Designing a minibinder for the copper chaperone CopZ

The target was the copper chaperone CopZ from Bacillales.

Target sequence: MKTETLQVKGMSCGHCVNSVESAVKEAGGAAKVDLSAGKVTVEYDEAKLSLQSIKEAIEEQGYDVV

Starting binder sequence: SEFMRRARQAAITARFAVEDGDYEHVGRIARFRAERRSREQLRMFYIELAKELGPRYAALIYKYAENPDRVEEFVRDFIRLARQ

In silico complex, binder last:
């Protein structure tokens, strides 16, 4: 299991939290959103899932992962 | 299927964006998917999007589901319709 904190732009509303957390869960990881800081902390099994796949899951929701 | 669930999730995110008046966010979702997804996956997204956004947008969205490579035209037409 690996934990990474990502900078994410474009998260401006409360619905963004659910969108991001659900998208990462569907990809196979877990996420917690800090909306005020613009950060997403992800946890994933790096033997099964890449960080890039998690970034794409977030970007797919219309957000920009720095 | 995984790609079906991801398309539905993206459509739900788009619905929330519309409810907030952030029509540009719908464009960002569509553009990302057009760049990185197969034609069939993008078509599935448009179908789910039409279901989420309802009858005001459905005819426009279904038109572009048949031609999903025309994403910039979709975004232009969608935002114009949303602001009427």
């Amino acid at each position: 299991m690996k934990t990474e904190t990502l900078q994410v732009k474009g998260m401006s509303c409360g619905h963004c939290v659910n969108s991001v957390e659900s998208a990462v869960k569907e990809a196979g990881g877990a996420a917690k959103v800090d909306l005020s800081a613009g950060k997403v902390t992800v946890e994933y099994d790096e033997a099964k899932l890449s960080l890039q796949s998690i970034k794409e899951a977030i970007e797919e929701q219309g957000y920009d992962v720095v | 299927s995984e790609f079906m669930r991801r398309a539905r999730q993206a459509a739900i995110t788009a619905r929330f964006a519309v409810e907030d008046g952030d029509y540009e966010h719908v464009g960002r979702i569509a553009r990302f998917r057009a760049e990185r997804r197969s034609r069939e996956q993008l078509r599935m997204f448009y179908i789910e999007l039409a279901k989420e956004l309802g009858p005001r947008y459905a005819a426009l969205i279904y038109k572009y589901a048949e031609n999903p490579d025309r994403v910039e035209e979709f975004v232009r037409d969608f935002i114009r319709l949303a602001r009427q």

All structures and effects on binding were computed rather than measured, with each outcome reflecting how a predicted interface was judged.

1. The substitution F32K, in binder helix 2, was predicted to be advantageous. Phenylalanine had rested against the target's acidic E56, E59 and E60. Lysine stayed against E59 and formed a salt bridge with target D64, while binder R36 also settled against E59. A positive side chain probably suited this negative surface better than an aromatic ring. This variant became the parent sequence.

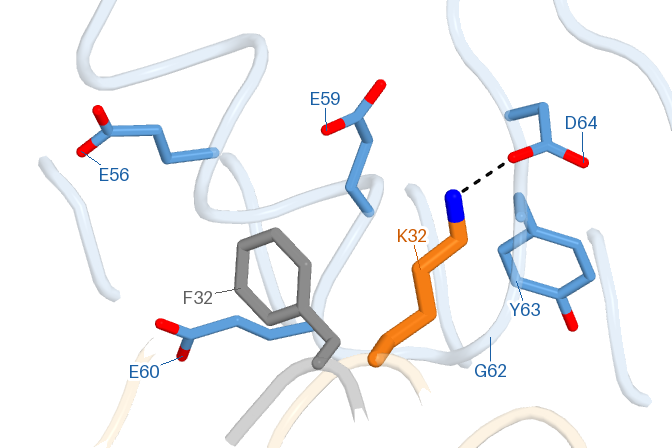
F32K near target E56, E59, E60 and D64, with the old side chain in gray, the new one in orange and target residues in blue. Dashes in these pictures mark polar contacts in a single prediction; some don't hold up in repeat predictions, and the text doesn't count them.

2. A17S, in binder helix 1, was predicted to be tolerated, with no benefit. Alanine had only grazed target H15, and serine found no lasting partner, so little seemed to be at stake. The parent sequence was retained.

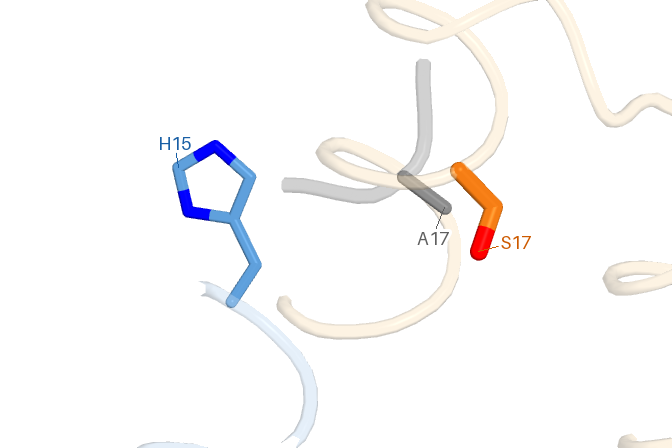
A17S beside target H15.

3. The binder substitutions R6L, F16W, K32V and R36W together left predicted affinity about the same. Salt bridges from binder R6, K32 and R36 to target E60, D64 and E59, respectively, gave way to packing: leucine against target A23 and E26, valine against E60, and W36 against E56, E59 and E60. Binder W16 reached beyond target H15 to N18 and S19. The added packing may have offset the lost charge pairs. None of these substitutions was kept.

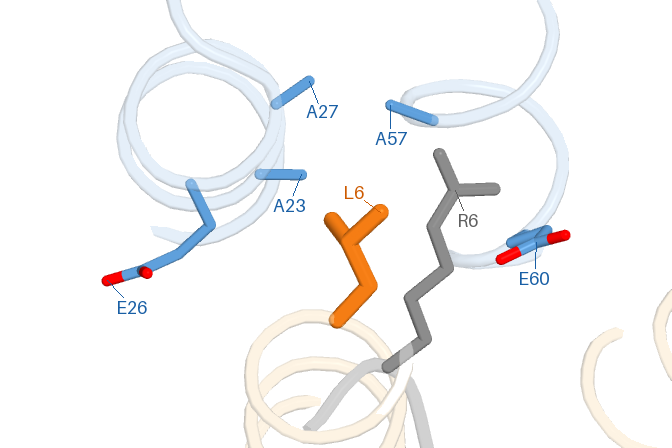
R6L with target A23, E26, A57 and E60.

4. R33M, in binder helix 2, was expected to enhance affinity. Arginine had formed a salt bridge with target E60, whereas methionine simply lay against that residue. Binder R6 and R37 had also paired with E60 from the start, so another positive charge there may have been worth less than a flexible nonpolar contact. R33M was carried forward.

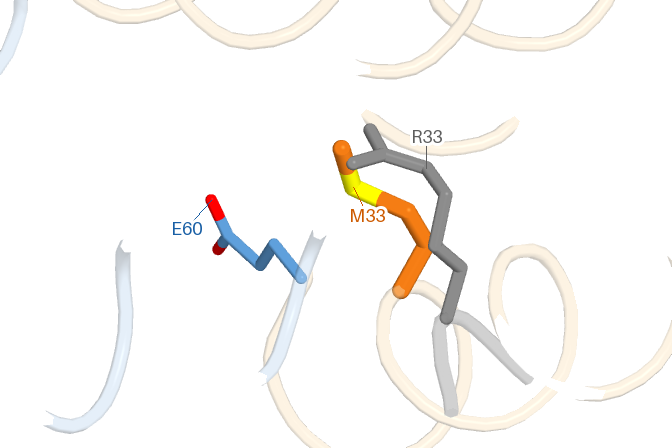
R33M next to target E60.

5. Q41E, in binder helix 3, was predicted to be neutral. Neither glutamine nor glutamate made a stable contact with the target, and the parent sequence stayed as it was.

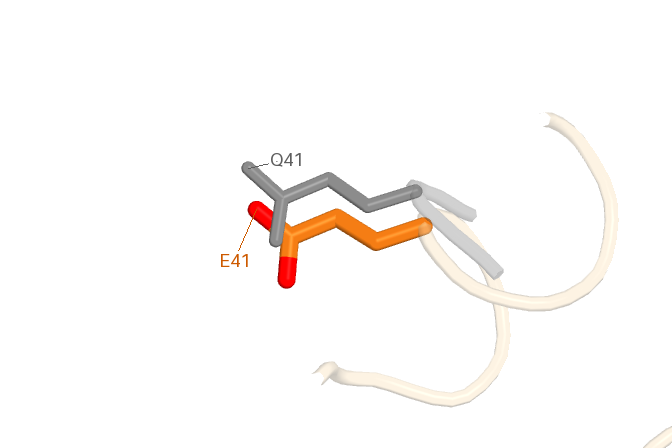
Q41E, with no target residue near enough to draw.

6. Combining K32R in binder helix 2 with L81I in helix 5 was predicted to be damaging. Arginine preserved lysine's contacts with target E59 and D64 and added hydrogen bonds to the backbone of target E59 and Y63. Binder R28 gained one to the backbone of target G62, while binder position 81 stayed out of contact. These contacts did not explain the decline, and neither substitution could be blamed alone. Both were dropped.

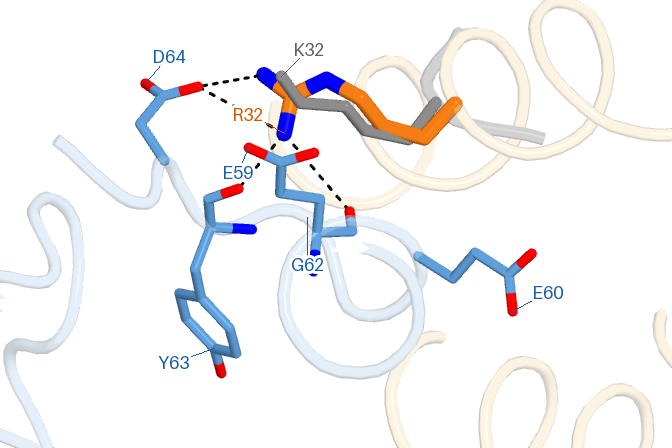
K32R among target E59, G62, Y63 and D64.

7. A variant with binder substitutions F16Y and K32E was expected to reduce affinity. Tyrosine lay against target H15 as phenylalanine had. Glutamate, however, gave up the salt bridge to target D64 and brought a negative charge close to target E59. Binder R28 also traded its packing against target G62 for a backbone hydrogen bond. The charge reversal was the likelier cause, although it was not tested alone. The parent sequence was kept.

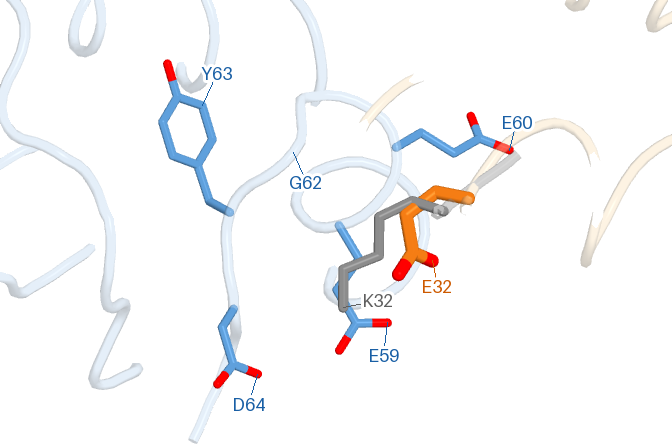
K32E with target E59, E60 and D64.

8. G21R, in a binder loop, together with Q41E in helix 3, was predicted to be tolerated but no better. Neither position engaged the target before or after the change, and the pair was not adopted.

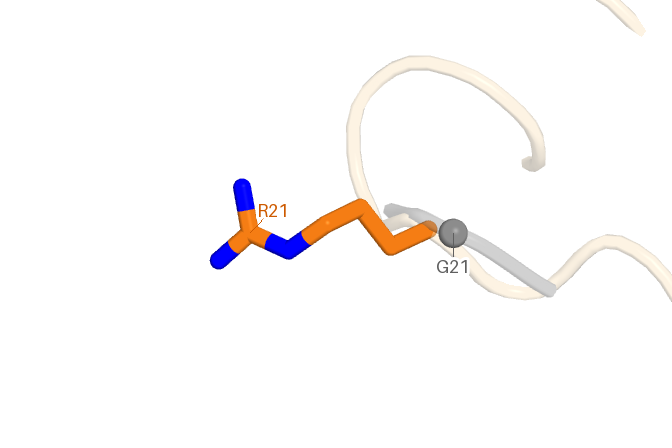
G21R, with no target residue within drawing range.

9. With F16E, in binder helix 1, expected affinity was essentially unchanged. Glutamate maintained the contact with target H15 and added a hydrogen bond to target N18. Elsewhere, binder R28 gained a hydrogen bond to the backbone of target G62, but binder T13 lost its bond to target S19 and binder H25 lost contact with G62. Gains and losses may have cancelled, and the aromatic ring appeared dispensable. The parent sequence did not change.

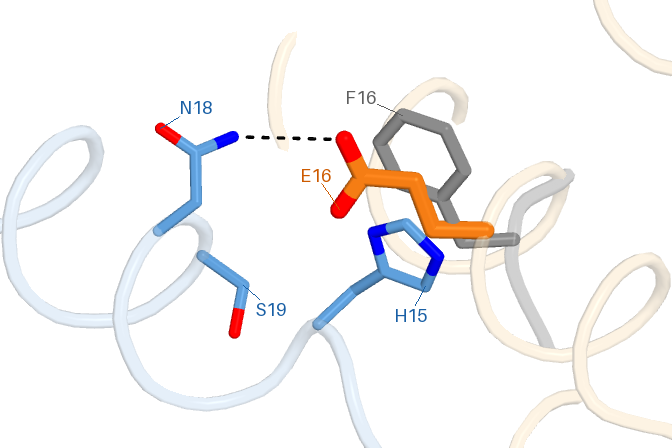
F16E facing target H15, N18 and S19.

10. A10M, in binder helix 1, was predicted to be damaging. Alanine had sat just within reach of target E60 and Q61. Methionine pressed against E60, and binder M33 lost its own contact there, although binder D20 gained one with target H15. The larger side chain may have crowded a space that M33 already served. Alanine was retained.

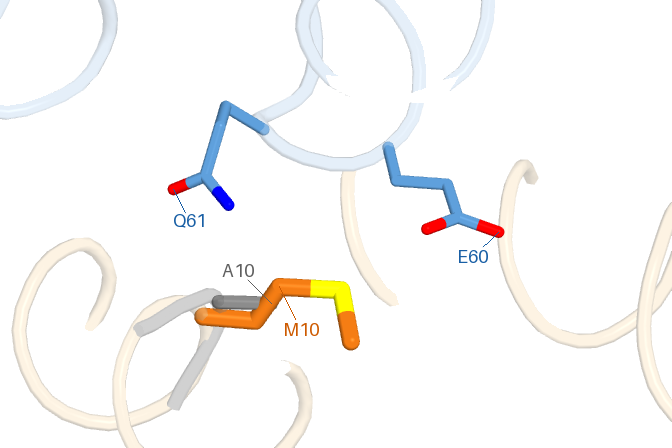
A10M beside target E60 and Q61.

11. R5K and D20R in binder helix 1, combined with R28Y and I29Q in helix 2, were expected to reduce affinity sharply. In the parent sequence, R5 had formed a salt bridge with target E26, D20 had brushed target H15, and R28 and I29 had rested on target G62 and Q61, respectively. The variant could not be placed reliably on the target, so its contacts were unknown and no single substitution could be held responsible. It was discarded.

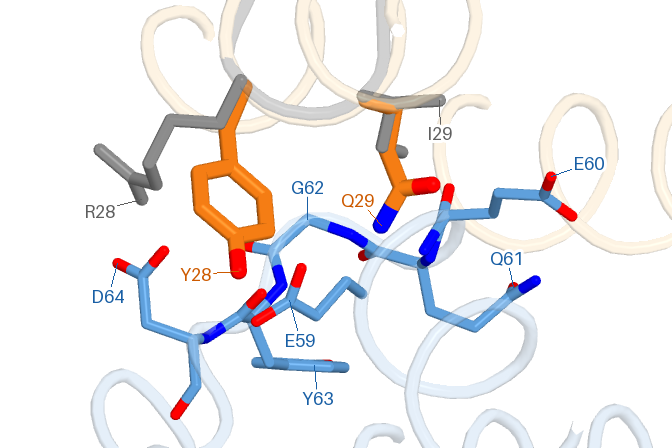
R28Y and I29Q, overlaid on the pose of the parent sequence, near target Q61, G62 and Y63.

12. Q9R and F16E, both in binder helix 1, were predicted to be advantageous together. Glutamine had contacted target A23, whereas arginine stretched across target S22, A23, E26 and Q61 and took over the E26 salt bridge from binder R5. Binder E16 again contacted target H15 and N18, with the same shifts at binder T13, H25 and R28 as in variant 9, and H25 also gained a hydrogen bond to H15. Since F16E alone had been neutral in this parent sequence, Q9R probably supplied the gain. Both were carried forward.

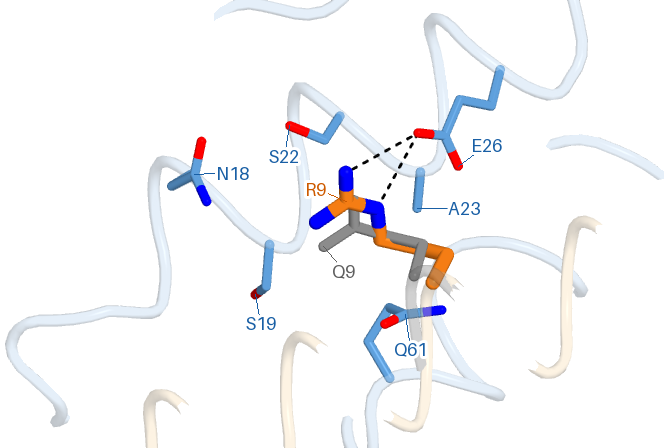
Q9R with target S22, A23, E26 and Q61.

13. R9K, in binder helix 1, was predicted to be severely damaging. Lysine still touched target S22 and A23 but lost Q61 and the salt bridge to E26, which returned to binder R5. Binder R6, E16 and M33 also lost interactions with target S53, N18 and E60, respectively. Positive charge alone was apparently insufficient, and arginine's longer reach and broad guanidinium group probably mattered. R9 was retained.

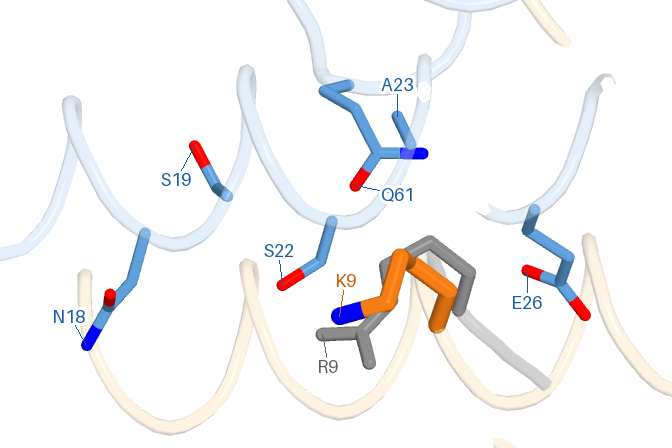
R9K near target S22, A23, E26 and Q61.

14. Q41E in binder helix 3, applied to the current parent sequence, made no appreciable difference to predicted affinity. The position again lay outside the interface, and a new hydrogen bond from binder R6 to the backbone of target S53 brought no evident benefit. The substitution was not kept.

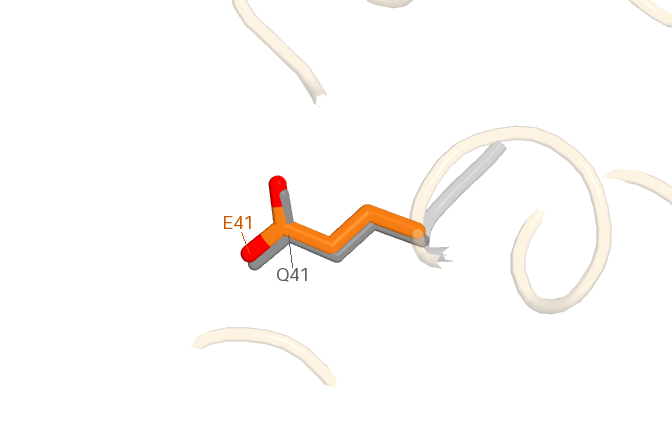
Q41E, with no target residue close enough to show.

15. K32M, in binder helix 2, was expected to reduce affinity. Methionine lay against target E59 as lysine had, but could not form the salt bridge to target D64. Binder R28 lost its hold on target G62, and binder H25 exchanged its hydrogen bond to target H15 for contact with G62. Because methionine resembles lysine in shape but lacks its charge, the comparison suggested that the charged tip contributed. K32 stayed in the parent sequence.

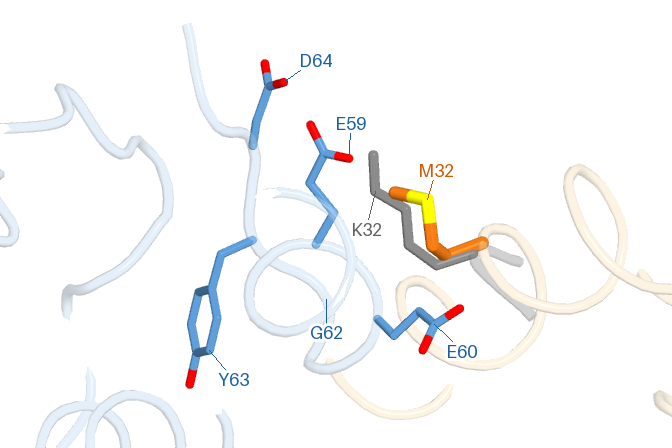
K32M with target E59, G62 and D64.

16. R9N in binder helix 1, paired with R37S in a loop, was predicted to be strongly damaging. The short asparagine only skimmed target E26 and Q61, and serine lost the salt bridge to target E60. As with R9K, binder R5 regained its pairing with E26 and binder R6 lost its hydrogen bond to target S53. Losing R9 might have been enough to explain the decline, so the cost of R37S remained unknown. Neither was adopted.

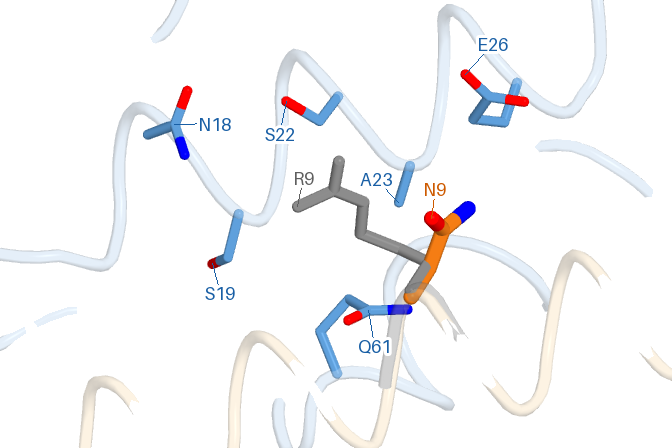
R9N facing target S22, A23, E26 and Q61.

17. The binder substitutions E16D, G21R, E35R and L42V were together expected to enhance affinity. In a loop, R35 formed a salt bridge with target E59, where glutamate had had no partner. D16 remained against target H15 but lost the bond to N18, and positions 21 and 42 stayed out of contact. Binder R6 gained a salt bridge to target E56, and binder T13 gained interactions with target S19 and Q61, while binder R6, H25 and R28 lost hydrogen bonds. Turning a negative charge positive beside the acidic patch was a plausible cause, but E35R was not tested alone. All four entered the parent sequence.

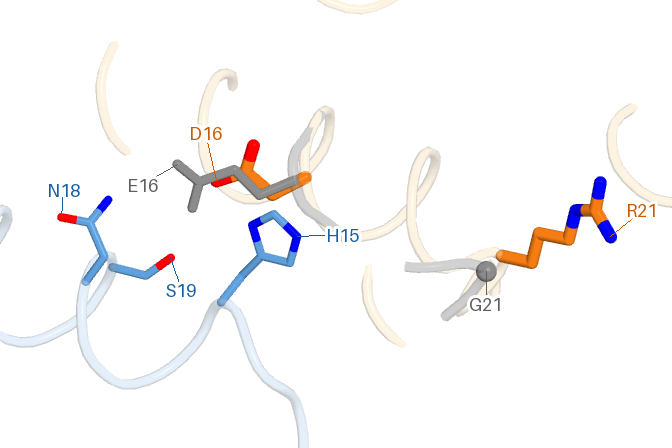
E16D and G21R, with target H15, N18 and S19.

18. A variant carrying binder substitutions R5V, R9K, K32R and R35E was expected to reduce affinity greatly. V5 and K9 both touched target E26, and K9 hydrogen-bonded to target S22, but the E26 salt bridge was gone. R32 kept the bridge to target D64 and added backbone hydrogen bonds, yet neither it nor E35 formed a salt bridge with target E59. Binder R36 took up that pairing, while binder R6 lost its bridge to target E56. R9K, already very costly alone, probably contributed, though the effects could not be separated. The variant was set aside.

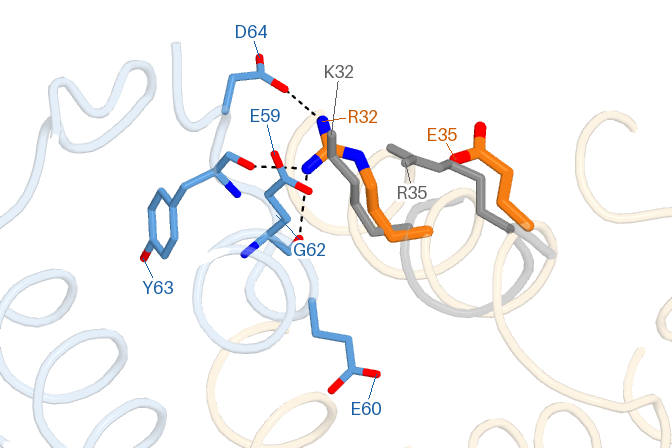
K32R and R35E near target E59, E60, Y63 and D64.

The best design overall was variant 17, which was predicted to bind far better than the starting sequence and had a confidently modelled interface. Relative to the start, it carried Q9R, F16D, G21R, F32K, R33M, E35R and L42V.

Final binder sequence: SEFMRRARRAAITARDAVEDRDYEHVGRIARKMARRRSREQVRMFYIELAKELGPRYAALIYKYAENPDRVEEFVRDFIRLARQ

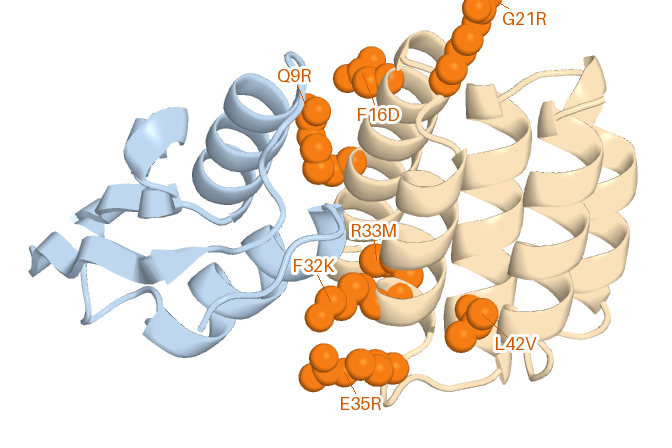
The whole final complex, with the target in pale blue, the binder in pale orange and side chains that differ from the start as orange spheres.

For this target, the predictions favored well-placed positive charges facing its acidic residues. The clearest preference was for arginine at binder position 9, spanning target S22, A23 and Q61 and pairing with E26. Lysine was favored at binder position 32, beside target E59 and D64. Binder R6, R35 and R37 supplied further salt bridges to the patch formed by target E56, E59 and E60, although none was tested alone. More charge was not always better, since methionine was preferred to arginine at binder position 33.

The favored design also kept a small alanine at position 10, the hydrogen-bonding T13 against target S19 and Q61, and H25, R28 and I29 along target Q61 to Y63. Binder position 16, facing target H15, accepted aromatic or acidic side chains, and Q41E, away from the interface, made no difference. The predictions argued against replacing binder R9, even with lysine, and against methionine at positions 10 or 32. Less directly, they disfavored glutamate at binder positions 32 and 35, next to the target's acidic patch.